Nanobody changes at a tryptophan and glycine-rich site on a CBM-cenC protein

The site on this CBM-cenC domain-containing protein from Bacteroidota combines tryptophan and proline rings with stretches of glycine, alanine and threonine. A binder must cover nonpolar surface while accommodating the polar backbone that small residues leave exposed. All structures here are generated by modelling, and the effects on binding are predictions drawn from them, not measurements.

Target sequence: MNNFECQQNYAVVCCITTEIVTNPYKTGINTSASVLKVTDNGTDAWDALVFDLGAAINLSTKNKLKIKIYSTKAVPLLAKLEGGSSGAKEVWGAITTANAWTEYTFDFSDQSAANHKKIVLFFNGGASDGTATDIYYIDDLKWE

Starting nanobody: EVQLVESGGGLVQAGGSLRLSCVASGITLSDDFTAWYRQPPGNERDWVATIVNDDTFYADSVKGRFTVSRDNAKNTLYLQMNSLEPEDTATYYCWDYEHKIWGQGTLVTVSS

Modelled complex:
């Protein structure tokens, strides 16, 4: 009898859905036409969005992960790198600003030799009790 | 037995201050992620503040007014709440990431 396995193999994202949509909030720092809509149904505390890059991320010079997020709620946000030659690296942050596009930064400068292949994002991870659907709009995931 | 127990809630006038405590027993509070959430009457639980190692994060609605801290020697998480507003009325919960447990909550009521 096994425990839950959603935290592994997140190429099939457990309990969240994604869709490229017309940007409903073309304002502030993000007036892009299209954005990624992430819908978290709230039933699993470890719902995750996984970007499986298939190859090692070059972190030798650009090692700050940047992402623009619009959310109606402030929540914790965990960014994780994994799939490399060392164990996964977790960097906690937060979506601190509700109802505005905001760019968030996660510092992975200590991971330049780790050869990680996956970027994993947990929205309100570990704390959700599954009572509401949450929607996050994200754009411009990049290394800087 | 594993528990988180919040205390320090009560009735306070707008503009006032309270300090909440969350004492852990049966576990050692995590240095990786411990947090305060709150549940306003009739609403979902909202994130308030997180402490991870020495780093702190705040929802913008409380930033500058609330301060989260942890005393590992006392196995206690604190929330100092200043300049309280009626919108801060809620049951306040502490949460520990590593053990995936919630406290039972302490009610804060801010009257106008």

Numbering is sequential along each chain and follows no antibody scheme. At the start, binder F33, V52, F57 and Y97 surround target W92. Binder Y37 and W47 meet target P76, while binder E44 and D60 make polar contacts. Each trial is compared with the baseline, the best design up to that point.

Trial 1 makes Y97R in CDR3, and the design ranks better. Arginine lies against target W46 and W92, as tyrosine does, so the contacts alone do not explain the gain. A positive charge can interact favorably with aromatic rings, which may contribute for this side chain. Y97R enters the baseline.

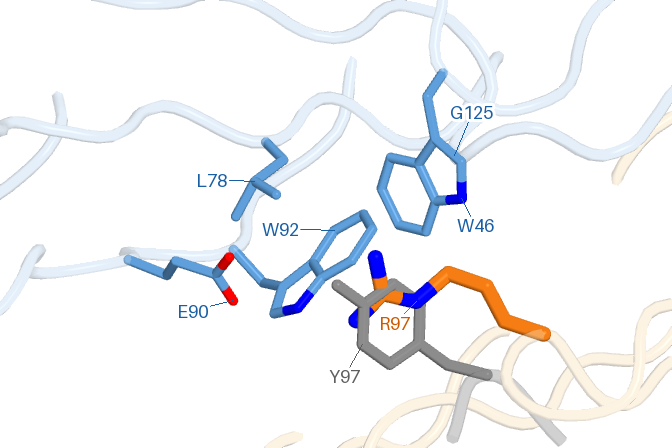
Y97R is shown with the old side chain in gray, the new one in orange, and target W46, L78, E90, W92 and G125 in blue. Dashes in these pictures mark polar contacts in a single prediction; some don't hold up in repeat predictions, and the text doesn't count them.

In trial 2, Y58N in CDR2 leaves the ranking essentially unchanged. Either side chain only grazes target T96, suggesting that the ring has little interface role to lose. The baseline keeps Y58.

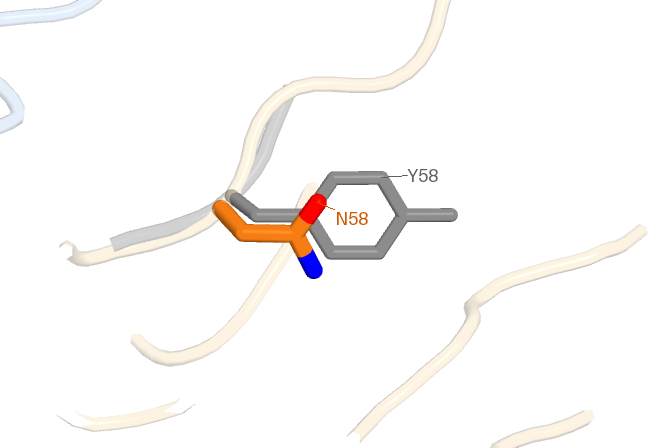
Y58N is shown with no target residue near enough to draw.

Trial 3, V52Y in CDR2, underperforms in silico. Both valine and tyrosine rest on target W92, and the larger residue finds no new partner. A compact side chain may simply fit better beside this tryptophan, and V52 stays.

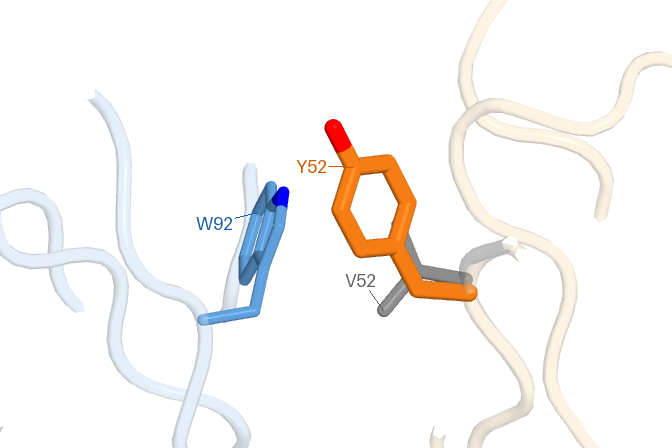
V52Y is shown beside target W92.

With F57R in CDR2, trial 4 is computed to be strongly unfavorable. Phenylalanine covers target W92 and G93, where the absence of a glycine side chain lets a flat ring approach the strand. The variant cannot be placed reliably on the target, so its contacts are unknown. Putting a flexible, charged group on this patch is a plausible cause, and the change is dropped.

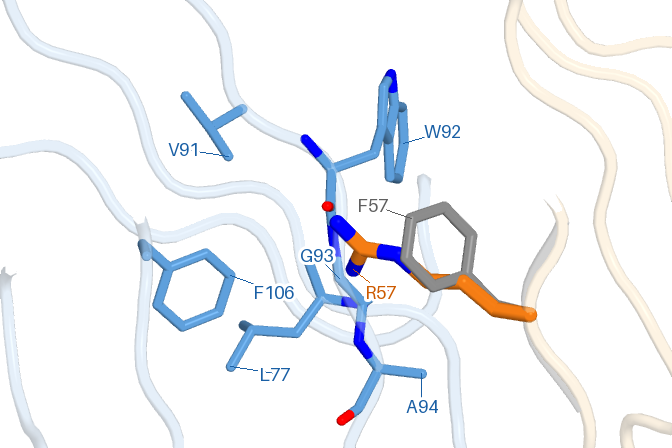
F57R is overlaid on the earlier design's pose, near target V91, W92, G93 and A94.

Trial 5 introduces F33M in CDR1, and the modelled interface improves. Methionine touches the same target residues as phenylalanine, P76 and W92. Its flexible, nonpolar chain may settle between the two rings more comfortably than a rigid ring can. The baseline now carries F33M+Y97R.

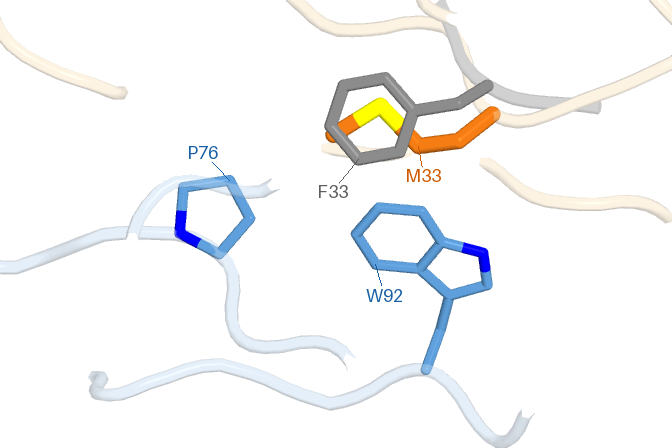
F33M is shown with target P76 and W92.

T34L, also in CDR1, is computed to be neutral in trial 6. Neither threonine nor leucine makes a consistent contact with the target, so the added nonpolar bulk appears to go unused. T34 is retained.

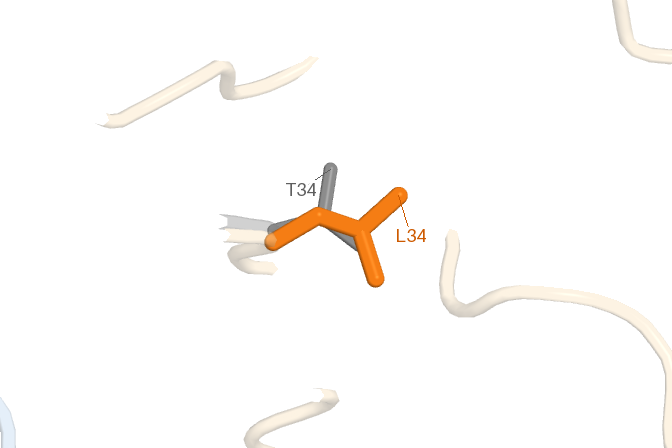
T34L is shown without target residues, none being close enough.

Trial 7 tests M33I, which ranks far worse. Isoleucine keeps the contact with target W92 but loses P76. Since both side chains are nonpolar and similar in size, shape is the likely difference: isoleucine branches next to the backbone and has a shorter reach. Methionine stays.

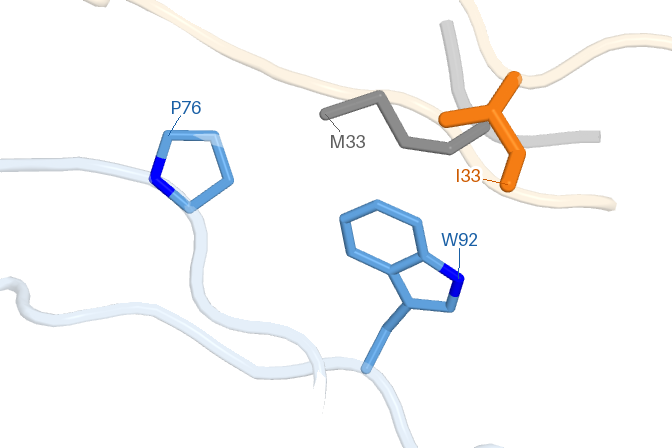
M33I is shown next to target P76 and W92.

Trial 8 combines F57L+A59S in CDR2, and the modelled interface deteriorates. Binder position 57 shifts from target W92 and G93 to G93 and A94, while position 59 only brushes target A74 and T96 before and after. Losing the ring against W92 is the likelier cause, although the trial does not separate the two changes. Neither is kept.

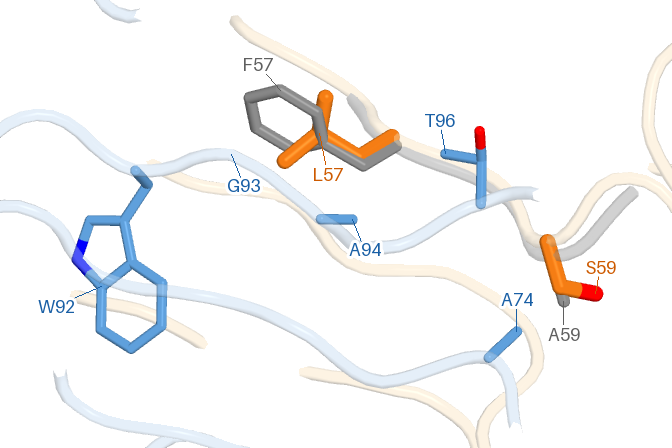
F57L+A59S is shown with target A74, W92, G93, A94 and T96.

In trial 9, E98A in CDR3 performs on a par with the baseline in silico. Neither residue engages the target steadily, which is consistent with this charge mattering little. The baseline retains E98.

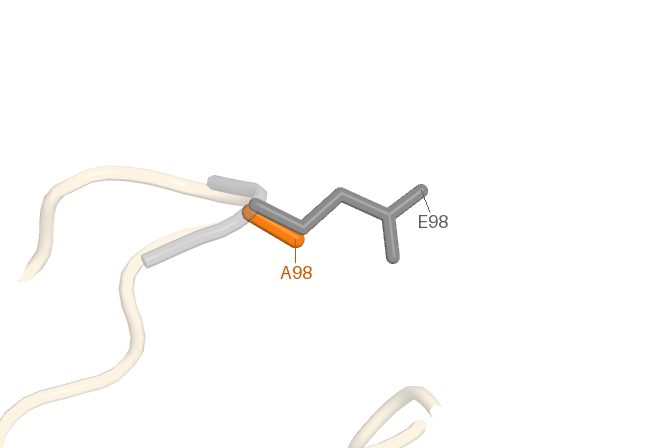
E98A is shown with no target residue in drawing range.

Trial 10 makes R97F in CDR3 and underperforms by a wide margin in silico. In the current baseline model, arginine lies against target W46 and W92 and also donates a hydrogen bond to the backbone of G125. Phenylalanine contacts target P76, W92 and G125 but cannot supply that bond. Binder M33 also loses its contact with P76, suggesting that the ring competes for the same space. R97 remains.

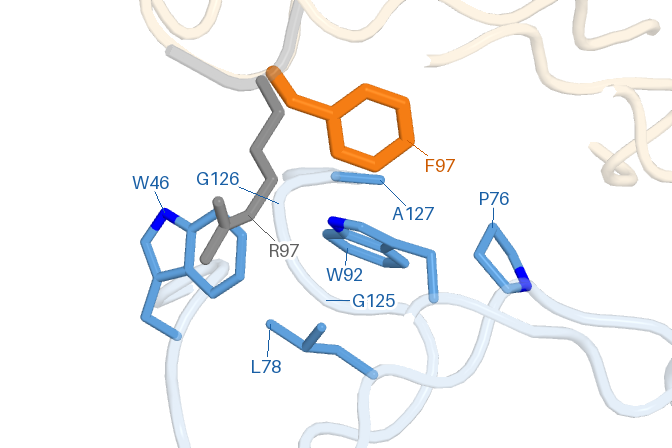
R97F is shown among target W46, P76, W92, G125 and G126.

Trial 11 pairs changes in CDR2 and CDR3, D54G+R97E, and is computed to be favorable. Binder position 54 has no stable target contact in either form. At position 97, glutamate gives up target W46, rests against W92 and G125, and hydrogen bonds to the backbone of G126 instead of G125. Binder W47 also gains a contact with target T96.

A peptide backbone offers both donors and acceptors, which could explain how side chains of opposite charge each find a partner on this loop. The gain cannot be assigned to glutamate alone, however, because D54G removes a charge and may alter the shape of CDR2. Both changes join F33M in the baseline.

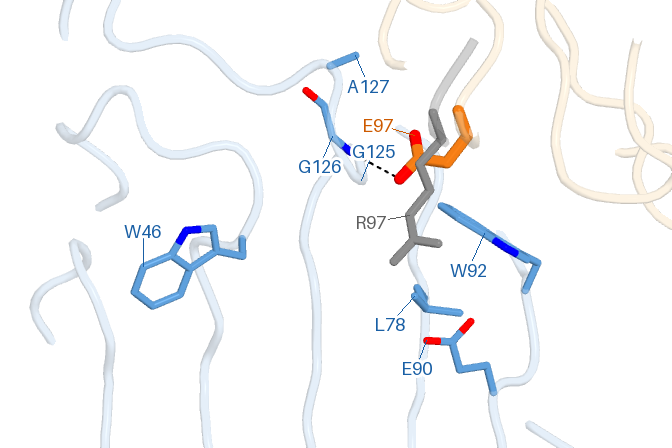
R97E is shown with target W46, W92, G125, G126 and A127.

E97G ranks worse in trial 12. Glycine makes only a glancing contact with target W46, losing the packing against W92 and G125 and the hydrogen bond to G126. Binder W47 also parts from target T96. The glutamate side chain therefore seems to do useful work, and it is kept.

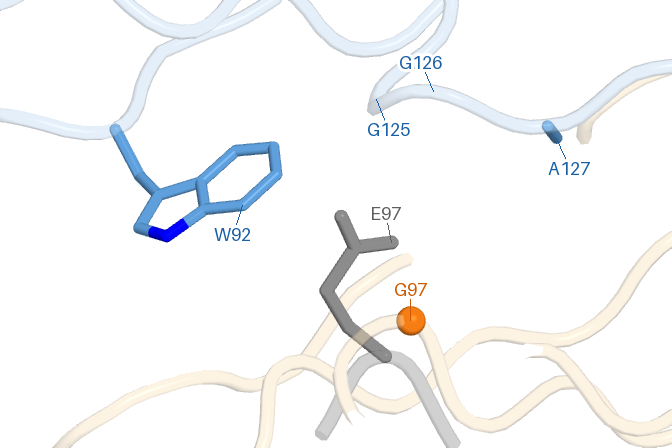
E97G is shown near target W92, G125, G126 and A127.

Trial 13 places S30G in CDR1, with no appreciable shift in ranking. The position has no persistent target contact before or after, and any added loop flexibility brings no evident benefit. S30 stays.

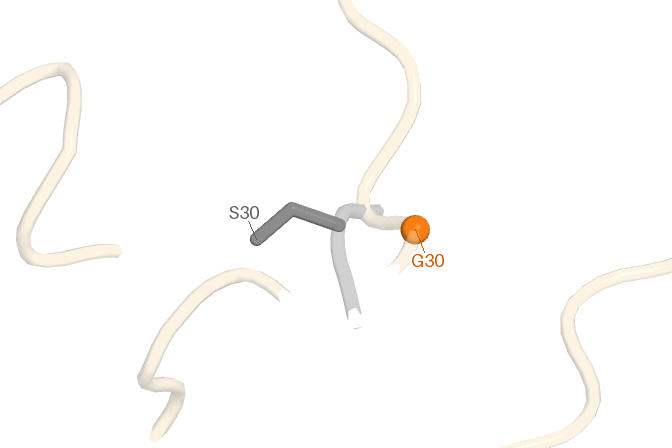
S30G is shown with no target residue close enough to include.

In trial 14, E97M is computed to be unfavorable. Methionine reaches target W46, W92 and G125, but the hydrogen bond to G126 disappears. Binder Y37 also loses target P76, and binder W47 loses target T96. Nonpolar packing apparently does not replace the polar link to the loop, so the baseline keeps E97.

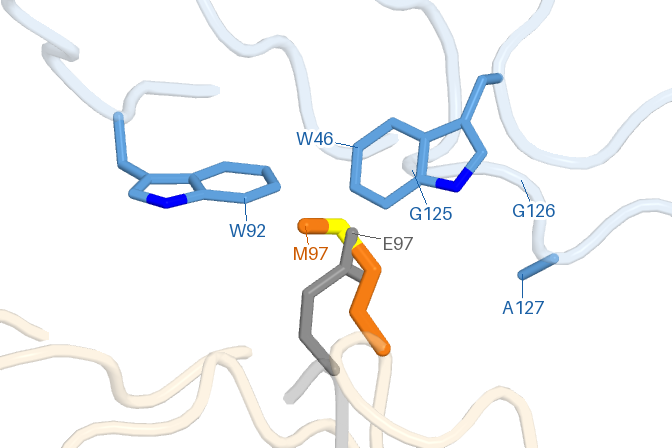
E97M is shown with target W46, W92, G125, G126 and A127.

Trial 15 makes M33N in CDR1, and the modelled interface deteriorates. The shorter, polar asparagine touches target W92 but, like isoleucine, misses P76. Elsewhere, binder Y37 loses target P76, binder W47 loses target T96, and binder E97 loses its hydrogen bond to target G126. These wider losses suggest that methionine helps seat the surrounding interface. The change is discarded.

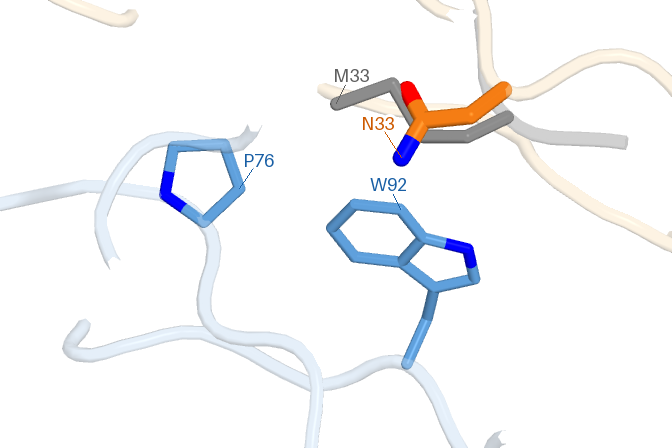
M33N is shown alongside target P76 and W92.

The best design overall comes from trial 11 and carries F33M+D54G+Y97E relative to the start. It ranks far better than the starting nanobody, and its interface is predicted with confidence.

Final sequence: EVQLVESGGGLVQAGGSLRLSCVASGITLSDDMTAWYRQPPGNERDWVATIVNGDTFYADSVKGRFTVSRDNAKNTLYLQMNSLEPEDTATYYCWDEEHKIWGQGTLVTVSS

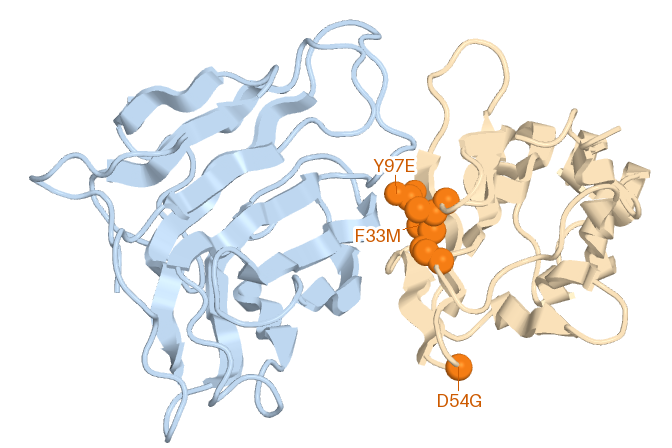
The whole final complex is shown with the target in pale blue, the binder in pale orange, and the side chains that differ from the start as orange spheres.

The predictions favor a binder that fits closely around target W92 and P76. Binder position 33 does best with a long, flexible, nonpolar side chain that reaches both, as methionine does. Position 57 favors phenylalanine against target W92 and G93, and position 52 favors compact valine over tyrosine. Position 97 favors a polar side chain that can lie along W92 and hydrogen bond to the target backbone at G125 or G126, with glutamate ranking best in the company of D54G.

The rest of the modelled interface rests largely on framework residues whose alternatives are untested. Binder Y37 and W47 cover the region around target P76, with Y37 hydrogen bonding to N124, and binder W102 joins W95 of CDR3 against target A127. Binder E44 forms a salt bridge with target K73, though it sits near the like charge of D134, and binder D60 hydrogen bonds to target T96 and T97.

The predictions argue against isoleucine or asparagine at binder position 33, against arginine and probably leucine at 57, and against phenylalanine, methionine or glycine at 97. The single changes tried at 30, 34, 58 and 98, where target contact is marginal or absent, offer no computed advantage.